# Side-chain replacements in a nanobody against a Campylobacter DUF2695 protein

The target is a DUF2695 domain-containing protein from Campylobacter.

Target sequence: MNAKSMEKSKRKEVLKAIKEKELAEFRQNLPMSEDKFIQLFEILDAQLHAHGCDHSLKLTEQILSNLDVKDVLSVLAWLEEQGGYCDCEVMANVEQKFEYLDEKLI

Starting nanobody, numbered sequentially along the chain: QLQLVESGGGLVQAGGSMRLSCAASGSFVVYAMGWHRQAPGKQRELVAAILRGGIIYKDSVKGRFTISRDNTKNTVYLQMNSLKVEDTAVYYCARVVLEDNIYELYWGQGTQVTVSS

Backbone model:
């Protein structure tokens, strides 16, 4: 194994460690359980197909309230910080941050 | 430590108006502000919120309630018009701030609003 191949292998290990740390911090700082996020995304997708987006978090707020989320205001603020300023942006920008749940099953 | 103090509650006849105030002590980066209410025997519910992306109202109060803020007084308001008996509840203000990379939710002590028929 040449020095260039060993150097590339070391860089891959460092990048993997950084990603794992970032994911752990993301999971630790979630404003509600991962199960509630899964339910939110599933219901919101259906509601957007039925009603469209009015460029607010209206449907998201209604869904969170119906799921008995304790701290709806905190979840809404968190979603905006992740790039979800309206119902369609929640699906477009925030749902993808939960792809690790599919990888975890693999 | 952030402290929130509500004022302005009381008794009002149906069809009347009332303005709630929530003054905050301390200097924090505020991510969201809102009013919640809890009627007897019911769960606390979000009524109105100021988010960075805009304002949200629960459908049952839209067009009757207006949330606003005065940054110079560090105060948020809830103007309630066309009040109904079903608006009777304890009203709580809340703020979301970022402390040590954790979103912290702070609550006021609550103020009673009673709407009589």

Every structure and outcome described here is predicted, and none rests on a measurement.

## Round 1: M33E+G53R

Swapped into the starting design, M33E+G53R is predicted to impair binding severely. Beforehand, M33 in the binder's CDR1 loop only grazes target L73, while G53 in CDR2 hydrogen-bonds through its backbone to target E80. The variant cannot be placed reliably on the target. A carboxylate near a leucine could be costly, as could a long side chain in place of glycine, but this round does not separate the two.

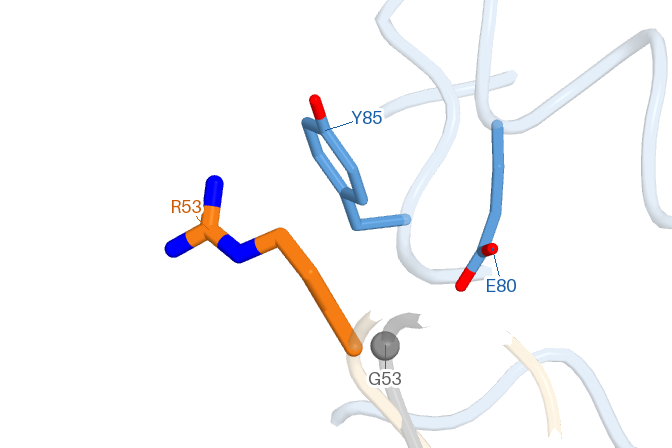
G53R beside target E80 and Y85, with the old side chain in gray, the new one in orange and the target's residues in blue. Throughout, dashed lines are the polar contacts of just the one model drawn; the discussion ignores those that don't recur across predictions.

## Round 2: M33D

The M33D variant of the starting design suffers a large loss of predicted affinity. Methionine's marginal contact with target L73 seems too small to explain this, and the variant has no dependable pose to inspect. One inference is that binder position 33 lies in nonpolar surroundings, where aspartate would give up water without finding a partner for its charge.

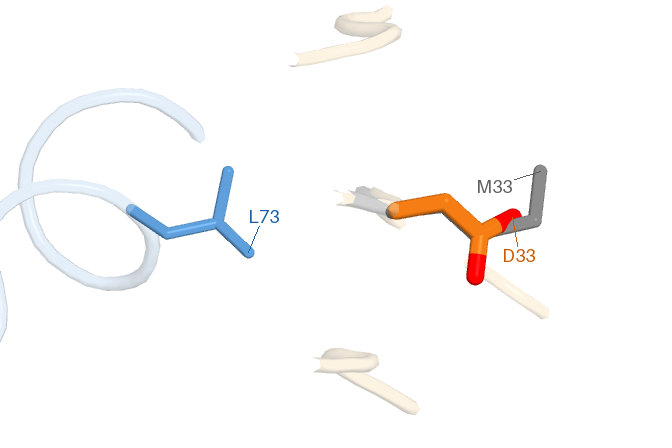
M33D near target L73, with the variant laid onto the earlier design's pose.

## Round 3: R52Y

With R52Y on the binder, predicted binding falls far below that of the running best. R52 in CDR2 holds the target in two ways, through a backbone hydrogen bond to E80 and a salt bridge with E81. With tyrosine there, no convincing complex emerges. A neutral, rigid ring probably cannot stand in for a flexible cation beside two glutamates.

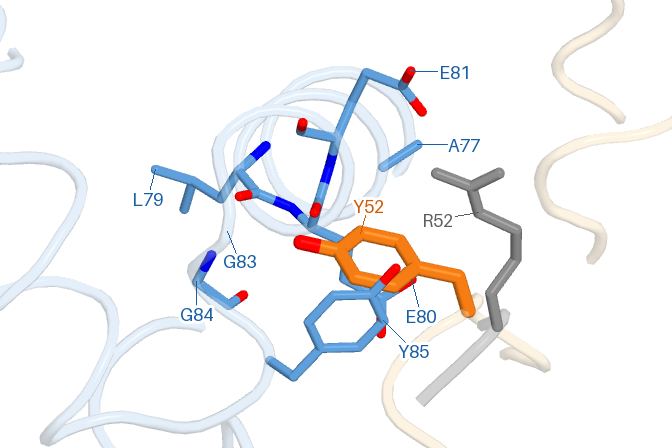
R52Y superposed on the earlier pose, with target A77, L79, E80, E81, G83, G84 and Y85.

## Round 4: Y31K+G54K+V96I

Following Y31K+G54K+V96I, the modelled complex is much less stable. In the running best, binder Y31 brushes target A77 and E81, binder G54 brushes E80, and V96 in CDR3 rests against target L73, S74 and A77. The variant's placement is uncertain, so no single replacement can be blamed. Adding lysines near the target's glutamates is evidently not enough to make this combination favorable.

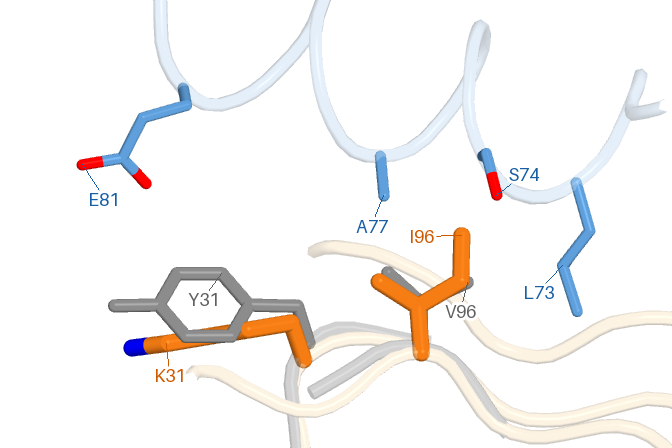
V96I and Y31K overlaid on the earlier pose, with target L73, S74, A77 and E81.

## Round 5: A32M+Y103E

Set against the running best, A32M+Y103E is predicted to underperform it by a wide margin. Binder A32 originally sits against target L73, and Y103 in CDR3 lies across target A77, W78 and E81. Methionine may crowd the first site, and glutamate may be repelled by E81 at the second. Without a trustworthy pose both remain conjectures, and the starting design stays the running best.

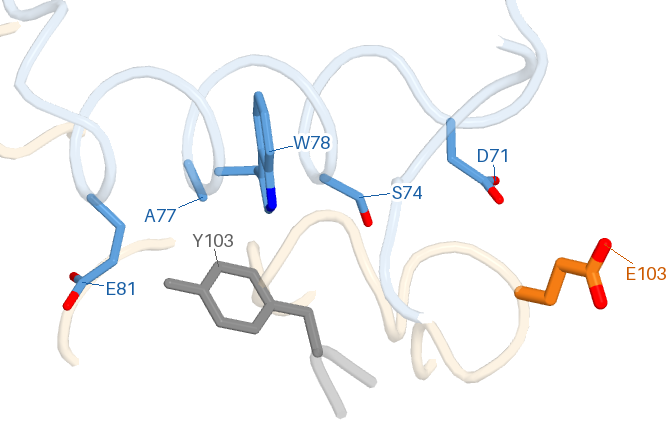
Y103E laid onto the earlier pose, with target D71, S74, A77, W78 and E81.

## Round 6: F28G+K58D+Y103Q

Introduced into the running best, F28G+K58D+Y103Q boosts predicted binding. Binder Q103 gives up the tyrosine's packing against target A77 and E81, keeps contact with W78 and adds a hydrogen bond to the backbone of S74, a role well suited to a neutral amide. Binder position 28 has no lasting target contact before or after. K58D looks unfavorable, since it turns a salt bridge with target E61 into a meeting of negative charges.

Elsewhere, binder L46 gains packing against target V72 and L73, while binder V96 loses contact with S74. The new hydrogen bond and packing may outweigh the repulsion, but the gain belongs to the set, and all three replacements are carried forward.

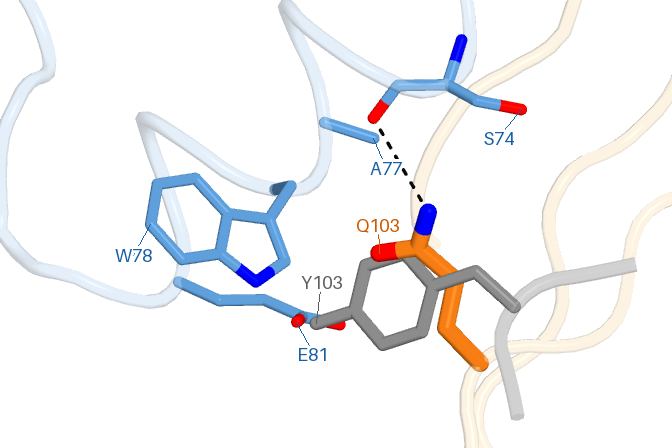
Y103Q with target S74, A77, W78 and E81.

## Round 7: A49I+A94L

The A49I+A94L variant loses much of its computed affinity. Both binder alanines, one in CDR2 and one in CDR3, lie just within reach of target L73. Larger hydrophobic groups could in principle tighten that contact, yet the variant finds no well-defined binding position. At least one of these sites may lack room for a branched side chain.

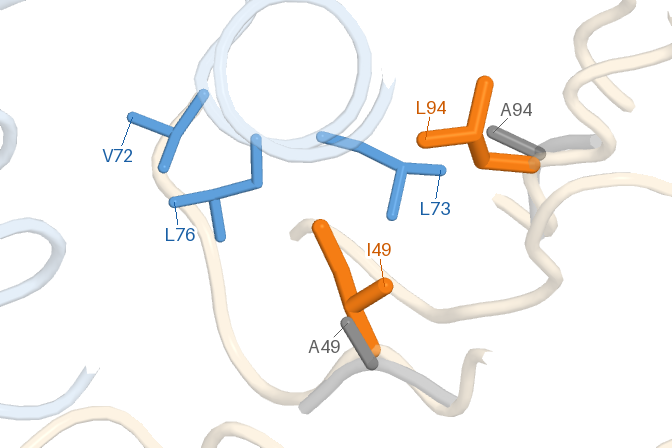
A49I and A94L superposed on the earlier pose, with target V72, L73 and L76.

## Round 8: R52Q+L105W

R52Q+L105W on the binder sends predicted binding sharply down from the running best. Before the change, binder R52 makes its backbone hydrogen bond to target E80, and L105 in CDR3 leans on target D71. The new contacts cannot be assigned with confidence. Glutamine removes a positive charge beside an acidic patch and tryptophan adds considerable bulk, so either could be responsible.

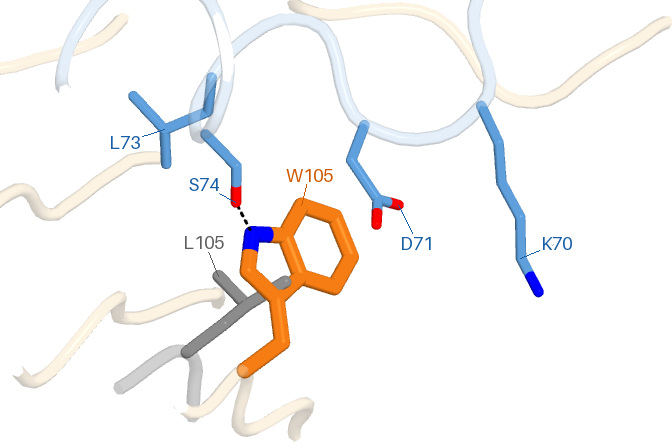
Binder L105W with target K70, D71, L73 and S74.

## Round 9: M33V+D58K

Following M33V+D58K, the complex is predicted to be more stable. Lysine at binder position 58 replaces the repulsion from target E61 with the salt bridge seen in the starting design, and it also hydrogen-bonds to target S65. Binder V33, like methionine, is nonpolar and only skims target L73. Binder Y31 also gains a hydrogen bond to target E81. The restored charge pair is the likeliest explanation, although it is not tested alone. Both replacements enter the running best.

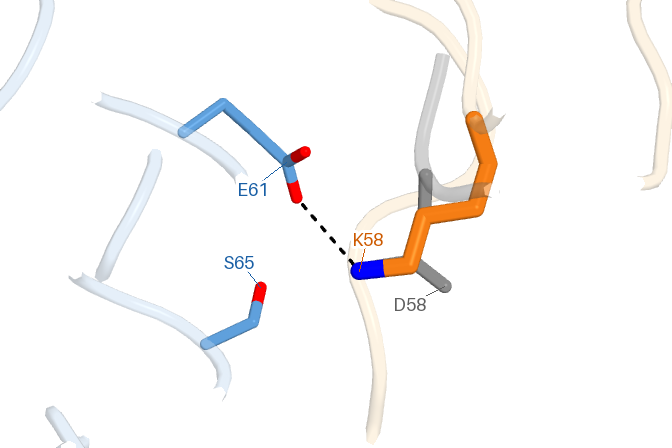
D58K with target E61 and S65.

## Round 10: G53K

Placed in the running best, G53K impairs modelled binding. The lysine keeps the backbone hydrogen bond to target E80 and adds packing against target Y85. However, binder Y31 loses its hydrogen bond to E81, and binder R52 loses the salt bridge it makes with E80 in the running best. Glycine probably allows a CDR2 shape that suits these neighboring interactions, which seem to be worth more than the added contact.

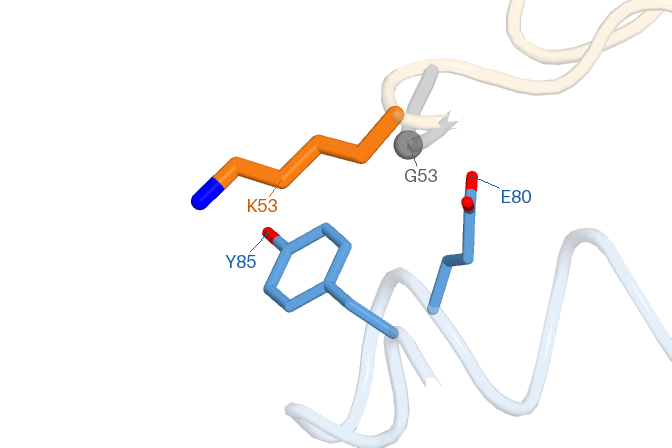
G53K with target E80 and Y85.

## Round 11: R52Y+I56F

The R52Y+I56F variant is expected to lose a great deal of affinity. In the running best, binder R52 hydrogen-bonds to the backbone of target A77 and engages E80 through packing, a salt bridge and a backbone hydrogen bond. Binder I56 lies against target L57 and E61.

The variant adopts a different pose. Y52 meets target I38, F41, E95 and F98 and makes a backbone hydrogen bond to D102, while F56 has no consistent partner. Since R52Y alone is very damaging in round 3, it may suffice to explain this result, leaving the effect of I56F unknown.

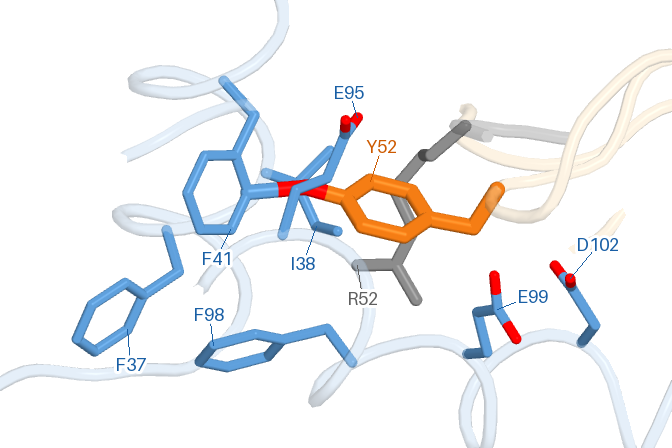
R52Y with the old binder laid onto the new pose, showing target F37, I38, F41, E95, F98, E99 and D102.

## Round 12: A32G

With A32G on the binder, computed binding drops far below the running best. The replacement deletes the methyl group that rests on target L73, and the pose shifts until G32 has only a glancing contact with the target's L105. The hydrogen bond from binder Y31 to target E81 disappears, as do the salt bridges from binder R52 to E80 and binder K58 to E61. This small hydrophobic contact appears to help seat the whole interface.

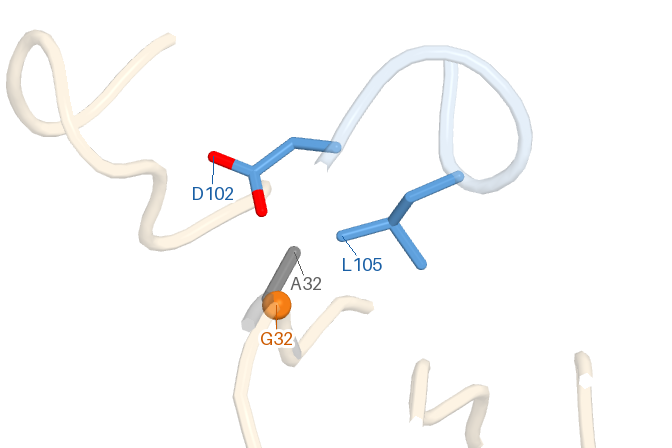
A32G with the old binder laid onto the new pose, showing target D102 and L105.

## Round 13: Y31L

After Y31L, the modelled complex is more stable. Leucine in CDR1 retains the tyrosine's packing against target E81 but cannot make its hydrogen bond. Binder R52 also loses its salt bridge with target E80 and pairs with E81 in the resulting design. These contacts do not readily explain the gain, though they show that a hydrogen bond from position 31 is dispensable. Y31L is carried forward.

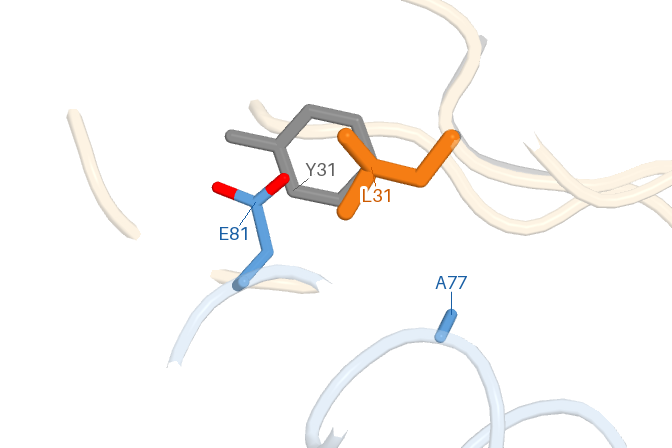
Y31L with target A77 and E81.

## Round 14: G34K+L51Y

Compared with the running best, G34K+L51Y falls far short in predicted binding. Binder G34 lies at the edge of contact with target L73, and L51 in CDR2 nestles against target L76 and E80. No reliable arrangement is found for the variant. Lysine may force charge and bulk into a tight nonpolar space, or tyrosine may fit the leucine's site poorly, and the two effects could combine.

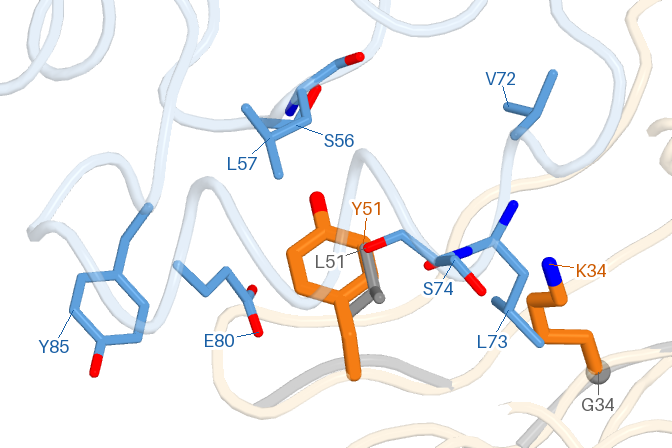
L51Y and G34K overlaid on the earlier pose, with target S56, L57, V72, L73, S74, E80 and Y85.

## Round 15: A32I

Swapped into the running best, A32I weakens predicted binding. Where alanine touches only target L73, isoleucine also reaches L76 and A77. Its neighbors adjust: binder L31 moves from target E81 to A77, binder L46 meets E61, and binder R52 meets Y85. The extra contacts bring no benefit, perhaps because the larger side chain disturbs the fit around it. Together with A32G, this suggests that alanine is close to the preferred size.

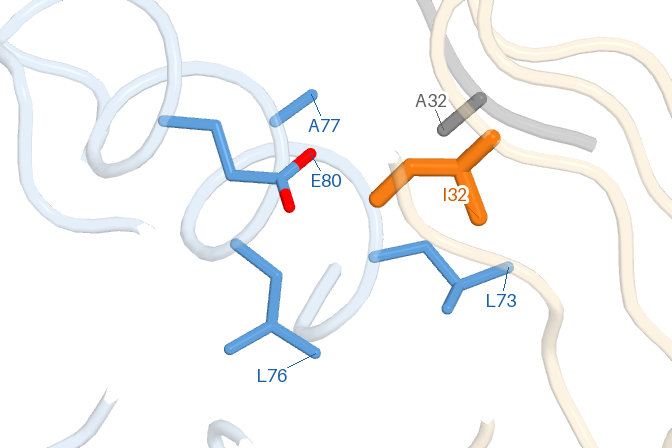
A32I with target L73, L76, A77 and E80.

## Round 16: V96W

The V96W variant shows a steep loss of predicted affinity. Valine in CDR3 contacts target L73 and A77, whereas tryptophan contacts S74 and A77 and leaves L73. Binder Q103 loses both its hydrogen bond to the target's S74 backbone and its packing against W78, and binder L31 parts from E81. A new contact between binder L46 and target V72 does not compensate. The bulky indole seems to displace Q103 from the target helix.

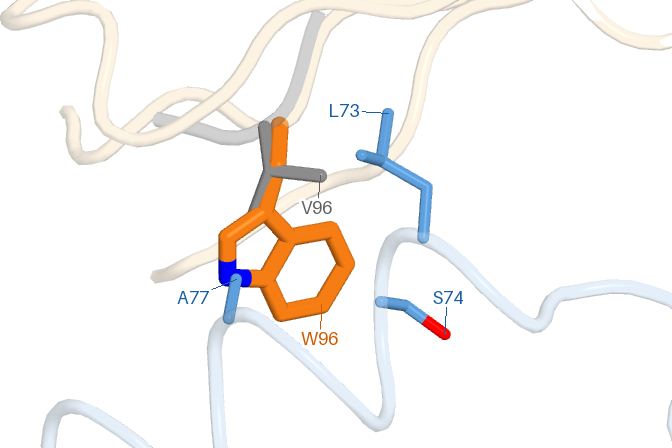
V96W with target L73, S74 and A77.

## Round 17: R52K

R52K on the binder leaves predicted binding about level with the running best. Lysine preserves the backbone hydrogen bond to target E80 and the salt bridge with E81, and it adds contact with Y85. This suggests that the site needs a long, positively charged side chain more than it needs arginine in particular. With no clear gain, the running best keeps R52.

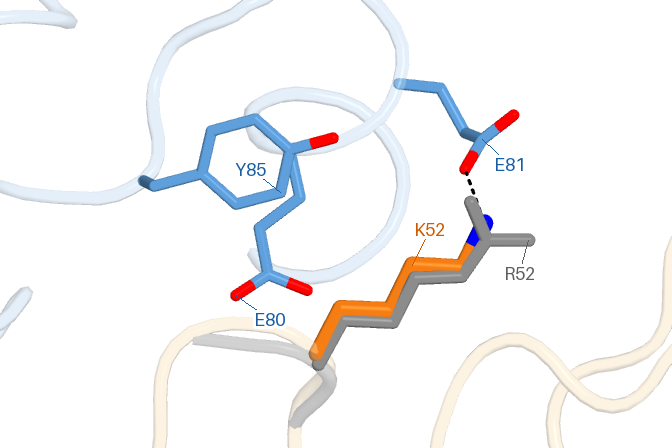
R52K with target E80, E81 and Y85.

## Round 18: L51F

Following L51F, the complex is computed to be less stable. Binder L51 lies against target L76 and E80, while phenylalanine keeps L76, gains L73 and A77, and lets go of E80. Both side chains are hydrophobic, so shape is the probable difference. A branched aliphatic group may follow this helical surface better than a flat ring does.

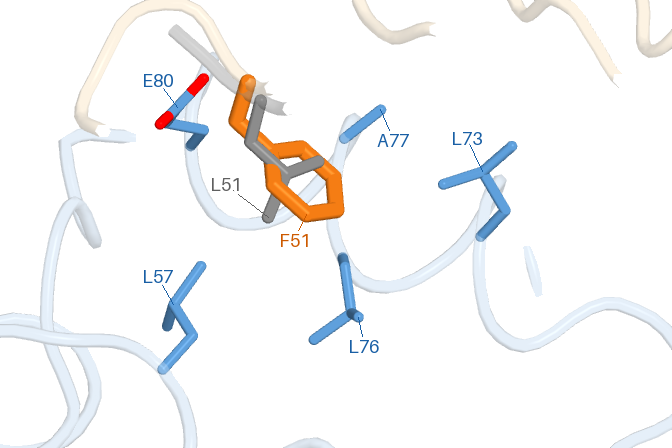
L51F with target L57, L73, L76, A77 and E80.

## Round 19: L31F+R52S

Set against the running best, L31F+R52S is predicted to underperform it greatly. Binder F31 contacts target E81 as leucine does. Binder S52 keeps the backbone hydrogen bond to E80 but cannot form the salt bridge with E81. Meanwhile, binder Q103 trades its hydrogen bond to the target's S74 backbone for one to E81 and gains contact with A77, and binder L46 reaches V72. Loss of the positive charge would fit the other results at position 52, although L31F may contribute.

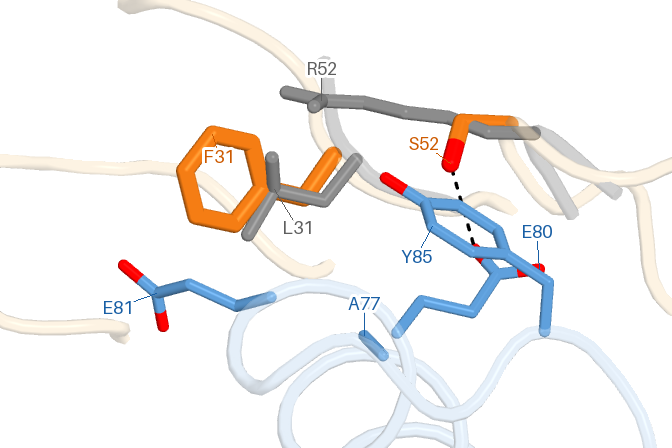
R52S and L31F with target A77, E80, E81 and Y85.

## The final design: F28G+Y31L+M33V+Y103Q

The best design overall is the one from round 13, which combines F28G+Y103Q from round 6, M33V from round 9 and Y31L. Binder position 58 ends as the lysine it starts with. The design ranks far above the starting nanobody in predicted binding, and its interface is modelled with confidence.

Final sequence: QLQLVESGGGLVQAGGSMRLSCAASGSGVVLAVGWHRQAPGKQRELVAAILRGGIIYKDSVKGRFTISRDNTKNTVYLQMNSLKVEDTAVYYCARVVLEDNIQELYWGQGTQVTVSS

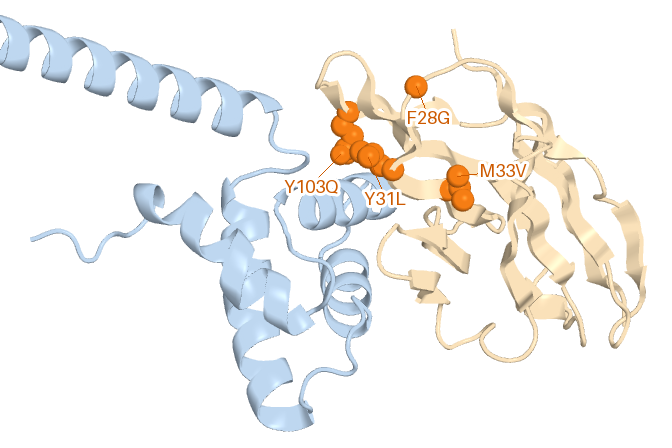
The whole final complex, with the target in pale blue, the binder in pale orange and the side chains that differ from the start as orange spheres.

The predictions favor modestly sized side chains over the target's nonpolar helical patch of L73, L76 and A77. Binder A32, L51 and V96 cover this patch, helped by framework H36. Fit appears to matter more than the extent of contact, since A32I, L51F and V96W each lower predicted binding, and so does trimming A32 to glycine.

Around that patch, they favor positive charges facing the target's glutamates. Binder position 52 does best with arginine or lysine beside target E80 and E81, followed by glycine at 53, and both positions hold E80 through the backbone. Lysine at binder position 58 complements target E61 and S65, with binder I56 against L57 and E61 and binder D59 hydrogen-bonded to Q62. The charge match is imperfect, as binder K62 remains close to the target's own K58.

Leucine is preferred to tyrosine at binder position 31. The best design also has glutamine at 103 against target S74 and W78, leucine at 105 against target D71, and valine at 33, although none of these is shown to help on its own. The changes to avoid, according to the predictions, are an acidic residue at binder position 33, a neutral one at 52, a long side chain at 53 and added bulk around target L73.